The target is a putative ATP-dependent zinc protease domain-containing protein from Sulfurovum, with this sequence: MILSMRWHYNLLFLLLLNTVSFAENKANSGLIHEQNSTFENLNTEKPDVKMIIGEIENIRLIPPNVILKARIDTGAKTTSIDARNITAFERDGKLWVRFVCVAGEKEHTLERKVIKTVQIKRHGKKAQNRYVINMRIILGNVSQLIHVNLNDRKSYTYPVLIGRNLLRDYFIVDVSKKHQLKPKKLAK
The starting design is a 92-residue minibinder built mostly from four helices: SLLEKEKTAEKIGDEMFDELLKKDVDEDEYEDILKKYVKKFAKKMGYSDKMFKKIWKVAKKYSKRMFKAYKTKNEYKFLQIVMDIVEDLLEN

A model of the two together, with the target as the first chain:
Amino acid sequence: MILSMRWHYNLLFLLLLNTVSFAENKANSGLIHEQNSTFENLNTEKPDVKMIIGEIENIRLIPPNVILKARIDTGAKTTSIDARNITAFERDGKLWVRFVCVAGEKEHTLERKVIKTVQIKRHGKKAQNRYVINMRIILGNVSQLIHVNLNDRKSYTYPVLIGRNLLRDYFIVDVSKKHQLKPKKLAK
Amino acid sequence: SLLEKEKTAEKIGDEMFDELLKKDVDEDEYEDILKKYVKKFAKKMGYSDKMFKKIWKVAKKYSKRMFKAYKTKNEYKFLQIVMDIVEDLLEN
Repeated sequence: MILSMRWHYNLLFLLLLNTVSFAENKANSGLIHEQNSTFENLNTEKPDVKMIIGEIENIRLIPPNVILKARIDTGAKTTSIDARNITAFERDGKLWVRFVCVAGEKEHTLERKVIKTVQIKRHGKKAQNRYVINMRIILGNVSQLIHVNLNDRKSYTYPVLIGRNLLRDYFIVDVSKKHQLKPKKLAK
Repeated sequence: SLLEKEKTAEKIGDEMFDELLKKDVDEDEYEDILKKYVKKFAKKMGYSDKMFKKIWKVAKKYSKRMFKAYKTKNEYKFLQIVMDIVEDLLEN
């Protein structure tokens, strides 16, 4: 049991290494340096050839490291995830949100720092205010830390809506296809 | 090389975990151990004192929650905290 957490401490320092390296490369702006599959939880570089995906795909959401079905929507600017019991609170003088992520029969309570609040305009309805957080989404072989807005999607067929903030530069959508890809797991 | 840095990062994780296993640490001892290994990490990677302080400023904010996740063996919570640290570092 205690040995099972050894991997998590290895992951802590591996992620620190990659995060600092990424920030330093971004500051140097002309130098993109990457690779090594053990760091699949880093943002994927823009490909020379975009990946073809269907209108419905499985994605991996991190946290809490679960697979969810997603509608791929080129008409949506931003990505949205199903969140239940959304409650704002303050931590260290900053706005945070607590919510429940439902994956099959399991529920995961998450607490995430709020990046911003956005107004989502919906045809024929009042605009809705939503909290925006960062989440890592894996779609196929693409892993990206992106902004997602939180919405109660209990009445929708799919708990995730993938918008252009993940699709741009990485994917071409073939609406005639479904479930083309399996998301890669994080390195154990 | 990147591979050598990855192996070093993994070794530091192993060493921290081994130290935590040696005794039943309390919250303050956990924070001290976390600082020790973040400092060792920064040194082994050749980071400046400024970079170490930046990393530690972020990691320290999560020490209490990491300790609780460690003591309760809550792997999901621990992974969530690690991702929060990454996000926080990227914003600064």

The site on the target has two characters. One part is a greasy N-terminal helix, where M5, Y9, F13, L14, L16 and L17 offer side chains to the binder's helices 1 and 2. The other is more polar and sits on strands, where H108, R112, K113, N134 and R136 face the binder's helix 4. R6 adds a positive charge on the helical side. Every structure and every change in binding described here is a computer prediction, not a laboratory measurement. Each mutant is compared with the incumbent, the best design so far, and replaces it only if it is predicted to bind better.

The first mutant carries I12R, D14Y and F78M, and it underperforms the starting design in silico. In the incumbent, I12 sits against the target's F13, D14 forms a salt bridge with R6 and a hydrogen bond to N10, and F78 rests on M5, H8 and Y9. The mutant's placement is too uncertain to read new contacts from. A likely factor is charge: I12R puts a positive group where a greasy one met F13, and D14Y removes the negative partner of R6. The three are not separated, and the starting design stays the incumbent.

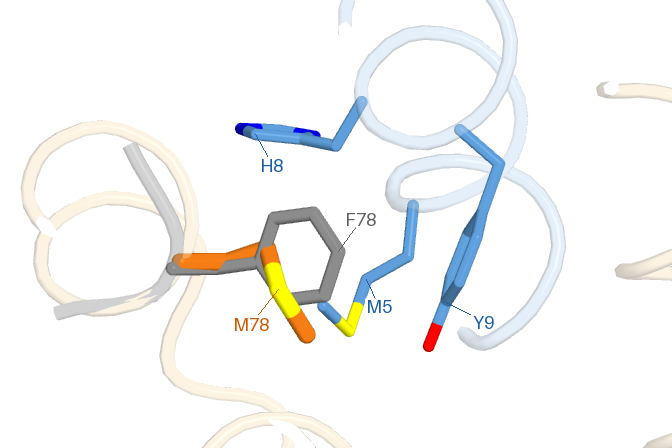
Close-up of F78M, with the old side chain in gray, the new one in orange and the target's M5, H8 and Y9 in blue, the variant laid onto the earlier design's pose. In every panel, a dashed line is a polar contact in that particular model; the text goes by what most predictions agree on, which may be fewer bonds.

Next come L2M, Y47F and E87H, together predicted to be tolerated, with binding about the same. M2 now rests on the target's L17, which L2 only grazed. F47 keeps its contact with V20 and adds E24. H87 loses the hydrogen bond that E87 makes to N134, and the whole pose shifts a little. Small gains may be offsetting that loss, though the contacts cannot prove it. The incumbent is unchanged.

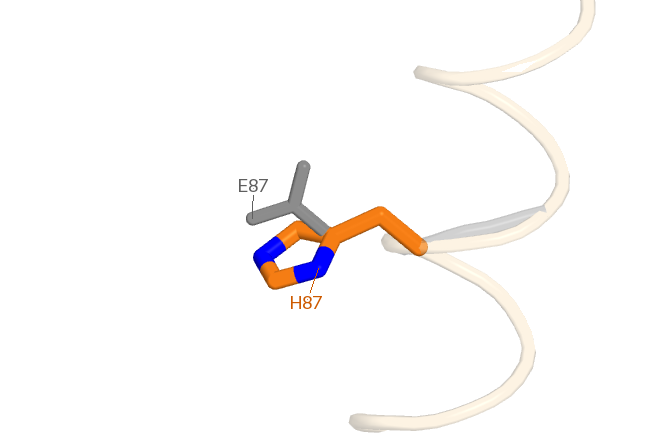
Close-up of E87H, with the old binder laid onto the new pose and no target residue close enough to be drawn.

L3A, F17Q and F78L are tried together, and the combination is predicted to diminish binding. L3 has no lasting contact to lose, but F17 lies against I2, M5, R6 and Y9, and F78 covers M5, H8 and Y9. Again the mutant has no placement reliable enough to interpret. Swapping an aromatic ring for a polar amide in a mostly greasy pocket is a plausible cause, but the trio doesn't isolate it. The starting design remains the incumbent.

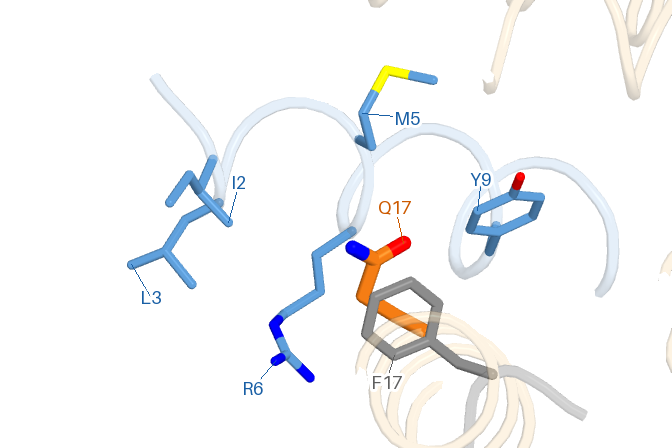
Close-up of F17Q, with the target's I2, L3, M5, R6 and Y9.

E87Q, on its own, is predicted to be harmless: binding neither rises nor falls noticeably. E87 hydrogen-bonds to the target's N134, and Q87 doesn't hold that contact, while the binder's Y47 picks up a new one with E24. The E87 contact therefore seems to contribute little to the prediction. The incumbent stays in place.

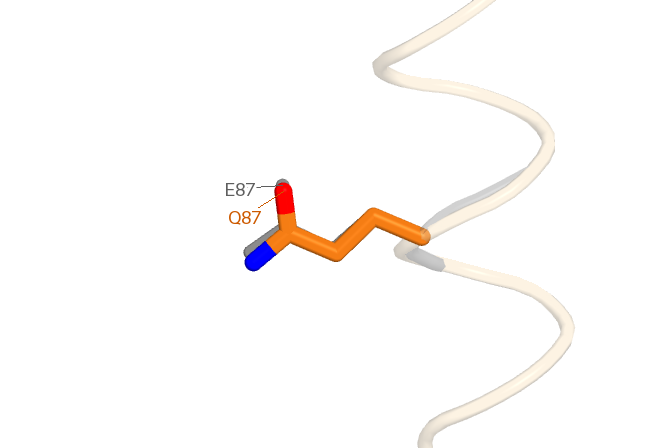
Close-up of E87Q, with the old binder laid onto the new pose and no target residue close enough to be drawn.

Y76D, another single mutation, is predicted to be advantageous, and it becomes the new incumbent. Y76, on helix 4, lies against the target's H108; D76 makes a hydrogen bond to it instead. A small, charged side chain probably suits this polar spot better than a bulky ring. Contacts also appear elsewhere: Q80 hydrogen-bonds to the backbone of T109, L90 touches T38 and Y47 reaches E24.

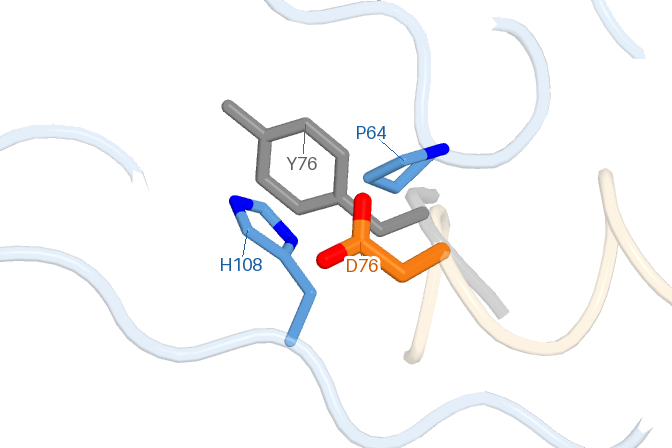
Close-up of Y76D, with the target's P64 and H108.

With D76 in place, the next mutant adds L20V, R65L and K73L, and its predicted binding is essentially level with the incumbent's. The shorter V20 only grazes Y9, which L20 had touched more fully. L65 gives up contact with R91, but also removes a positive charge from beside that positive residue. L73 still rests on M1, as K73 did. Y70 loses its hold on Y9, while D88 and E91 gain salt bridges with K113 and K94. These changes may simply balance, and the Y76D design is kept.

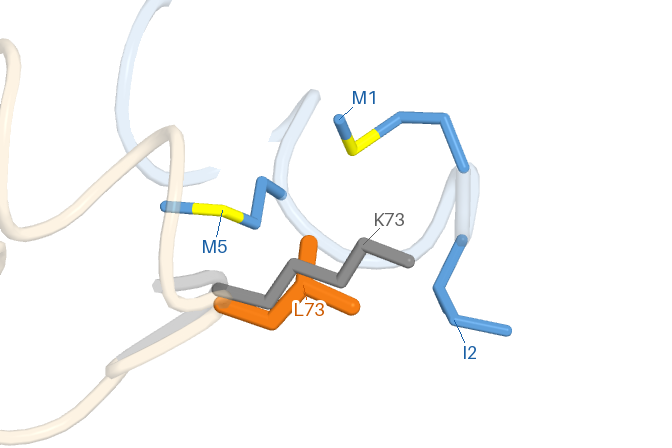
Close-up of K73L, with the target's M1, I2 and M5.

F78L alone is predicted to be tolerated, with no real change in binding. L78 touches the same three target residues as F78: M5, H8 and Y9. Nearby, V82 gains contact with L11. The likely reading is that this patch needs a greasy side chain but not specifically an aromatic one. The incumbent carries on with F78.

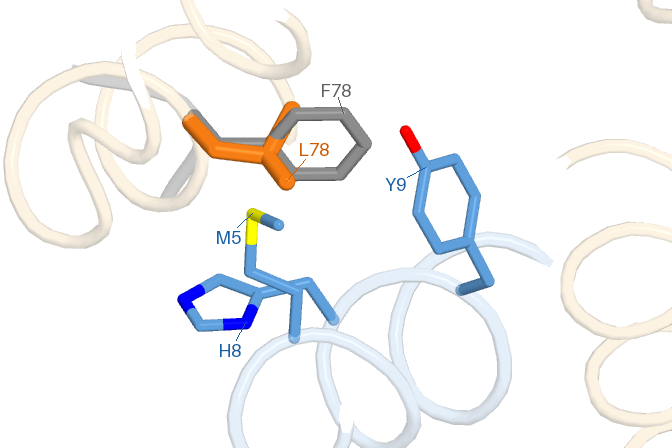
Close-up of F78L, with the target's M5, H8 and Y9.

E6N, on helix 1, makes no clear difference in silico either. Both E6 and N6 lie against the target's L14, and L79 gains contact with P63. Since L14 is uncharged and greasy, the negative charge of E6 has no partner there, which may be why losing it costs nothing. E6 stays in the incumbent.

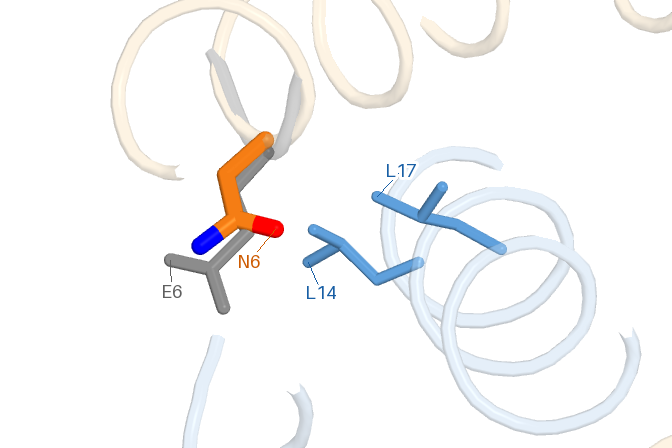
Close-up of E6N, with the target's L14 and L17.

D14S, D76W and L89T go in together, and the mutant is predicted to bind less well than the incumbent. S14 keeps hydrogen bonds to N10 but loses the salt bridge with R6. W76 gives up the hydrogen bond to H108 and lands against a different set of target residues: T117, N129, R130 and Y131. T89 still touches T19. The loss of D76's polar contact is a reasonable suspect, but three mutations are in play. The incumbent is not replaced.

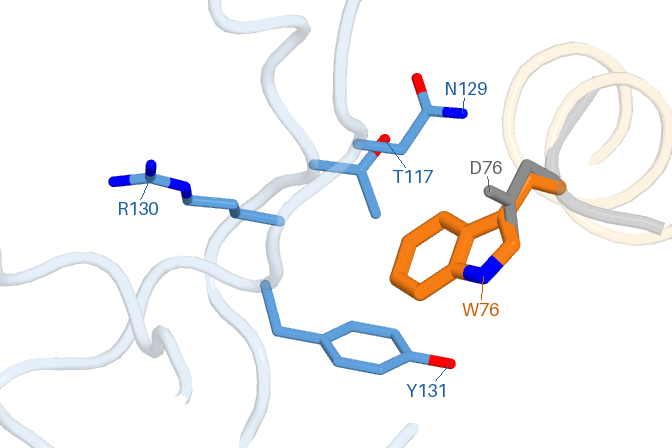
Close-up of D76W, with the old binder laid onto the new pose and the target's T117, N129, R130 and Y131.

Y70F is predicted to be harmless, leaving binding about where it was. Y70 sits against the target's Y9, and F70 does the same without the hydroxyl group. The ring probably does the work here. Y47 loses its contact with E24, with no visible penalty, and the incumbent keeps Y70.

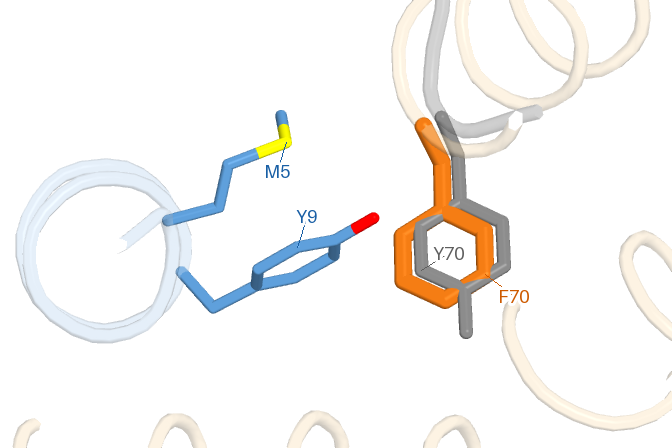
Close-up of Y70F, with the target's M5 and Y9.

D14S now appears by itself, and it is predicted to be tolerated. The salt bridge between D14 and the target's R6 goes, yet S14 still rests on R6 and hydrogen-bonds to N10, and its backbone hydrogen-bonds to both residues. These polar contacts may make up for the lost charge. The result also makes D14S alone an unlikely explanation for the weaker trio that contained it. D14 remains in the incumbent.

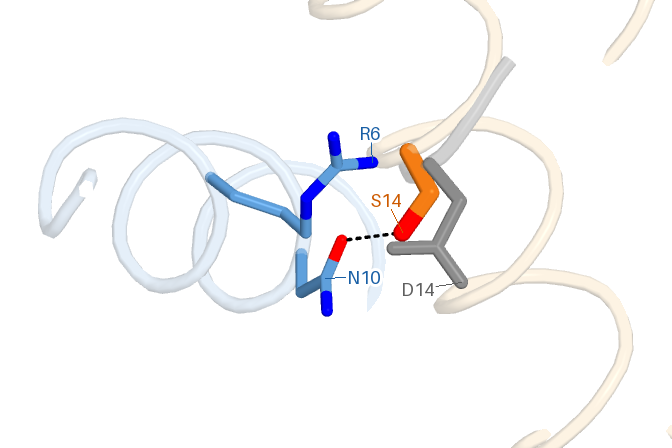
Close-up of D14S, with the target's R6 and N10.

Q80H, D84A and E91F change three polar positions on helix 4, and together they are predicted to be damaging. Q80 touches P63 and L110 and hydrogen-bonds to the backbone of T109 and E111; D84 has a salt bridge with R112 and touches W96; E91 has a salt bridge with K113. None of the replacements keeps a lasting contact, and D76 loses its bond to H108. Removing two negative charges that face positive residues probably hurts, though no single mutation can be blamed. The incumbent holds.

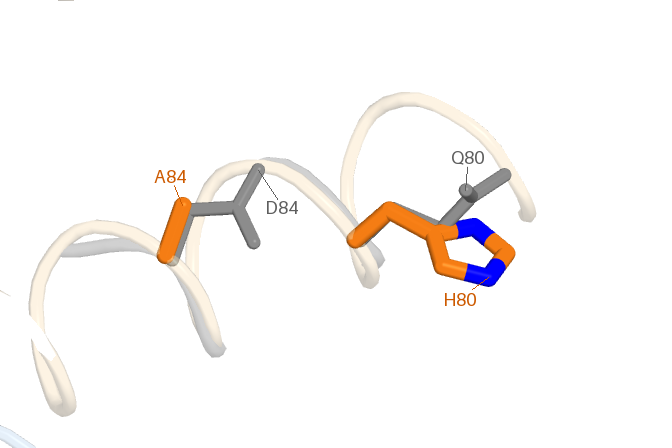
Close-up of Q80H and D84A, with the old binder laid onto the new pose and no target residue close enough to be drawn.

F41Y, D84N and E91S make up another trio, and it underperforms in silico. F41 sits on helix 2 against the target's F13, L16 and L17, while D84 and E91 provide the salt bridges with R112 and K113. The mutant's pose is too uncertain to show what replaces them. Here too, both negative charges are gone, and F41Y adds a polar group beside greasy residues; either could contribute. The incumbent is retained.

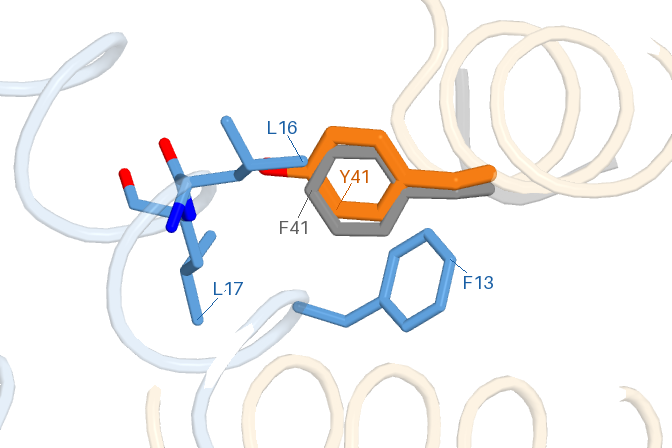
Close-up of F41Y, with the target's F13, L16 and L17.

F17Y, F41M and V86E are combined, and the mutant is predicted to boost binding by a large margin, so it becomes the incumbent. Y17 keeps F17's contacts with M5, R6 and Y9, and M41 keeps F41's with F13, L16 and L17. The clearest change is at 86: V86 touches L15 and F39, whereas E86 still touches L15 and adds a salt bridge with R136. Opposite charges meeting there may explain much of the gain, but the trio leaves the credit shared. K5 also gains a hydrogen bond to the backbone of L17.

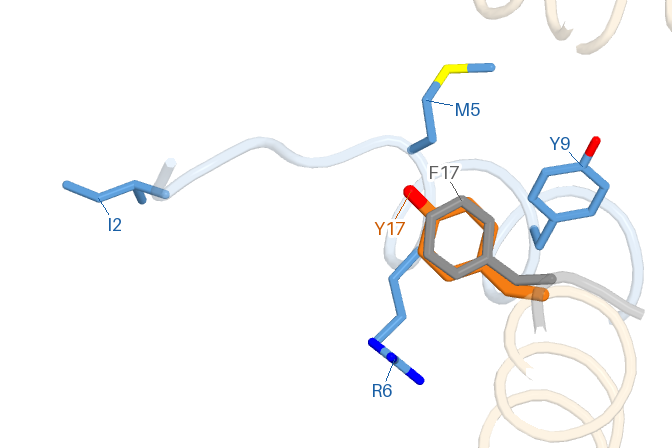
Close-up of F17Y, with the target's I2, M5, R6 and Y9.

R65Y, F78L and E86R are introduced into this new incumbent, and they are predicted to be very harmful together. Y65 rests on R91, and L78 keeps F78's contacts. At 86, however, the salt bridge with R136 is replaced by a positive side chain near a positive residue. That repulsion is the likeliest reason, particularly as F78L was harmless alone in an earlier incumbent, but R65Y is never tested separately. The incumbent keeps E86.

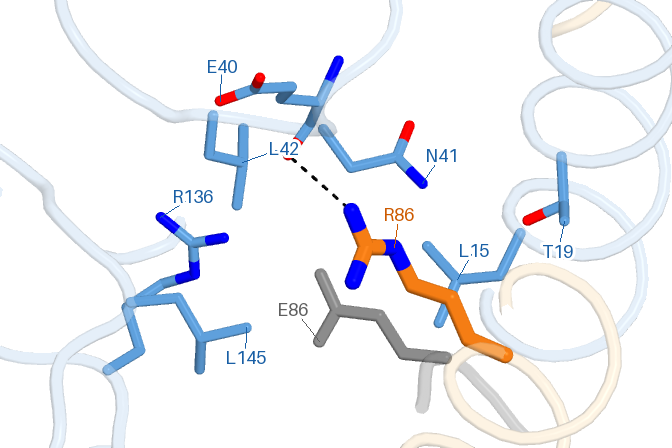
Close-up of E86R, with the target's L15, T19, E40, N41, L42, R136 and L145.

M16F and N92Q come as a pair, and the mutant outperforms the incumbent in silico and takes its place. F16 touches the same target residues as M16, Y9 and F13, but now with an aromatic ring against two others. Q92 reaches F39, where N92 had no lasting contact. Better ring-to-ring packing and a longer side chain are plausible contributors, but the pair doesn't show which matters more. K5 loses its hydrogen bond to L17's backbone, evidently at no net cost.

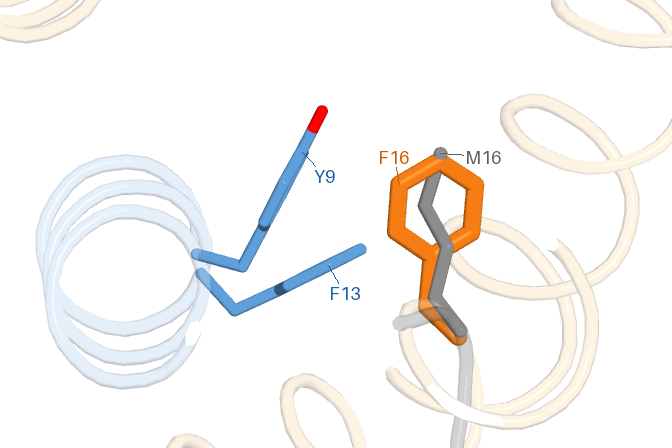
Close-up of M16F, with the target's Y9 and F13.

This is the best design overall, predicted to bind far better than the starting one. It differs by six mutations, M16F, F17Y, F41M, Y76D, V86E and N92Q: SLLEKEKTAEKIGDEFYDELLKKDVDEDEYEDILKKYVKKMAKKMGYSDKMFKKIWKVAKKYSKRMFKAYKTKNEDKFLQIVMDIEEDLLEQ

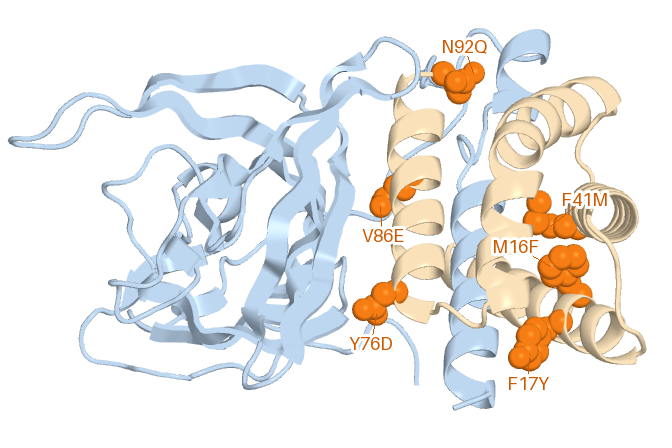
The whole final complex, with the target in pale blue, the binder in pale orange and the side chains that differ from the start as orange spheres.

What does this target want from a binder? On its N-terminal helix, the predictions favor greasy and aromatic side chains. Positions 16 and 17 carry F and Y in the best design, against Y9, F13 and M5, and the polar F17Q appears only in a weaker trio. Position 41 holds M against F13, L16 and L17, while F41Y also appears only in a weaker trio. At 78, F and L are interchangeable when tested alone, and at 70, so are Y and F.

On the strands, the predictions favor negative charge facing the target's positive residues. E86 pairs with R136, D84 with R112 and E91 with K113. Putting a positive residue at 86 is the change to avoid most, although its large predicted penalty came alongside other mutations. Neutral replacements at 84 and 91 appear only in weaker combinations, so keeping the acids is the cautious choice. Position 76 gives the cleanest lesson, because Y76D was tested alone: a small acidic side chain beside H108 is favored over a bulky ring.

Not every contact matters equally. D14S, E6N and E87Q are each tolerated alone, so those positions offer some freedom, even where a salt bridge or hydrogen bond is lost.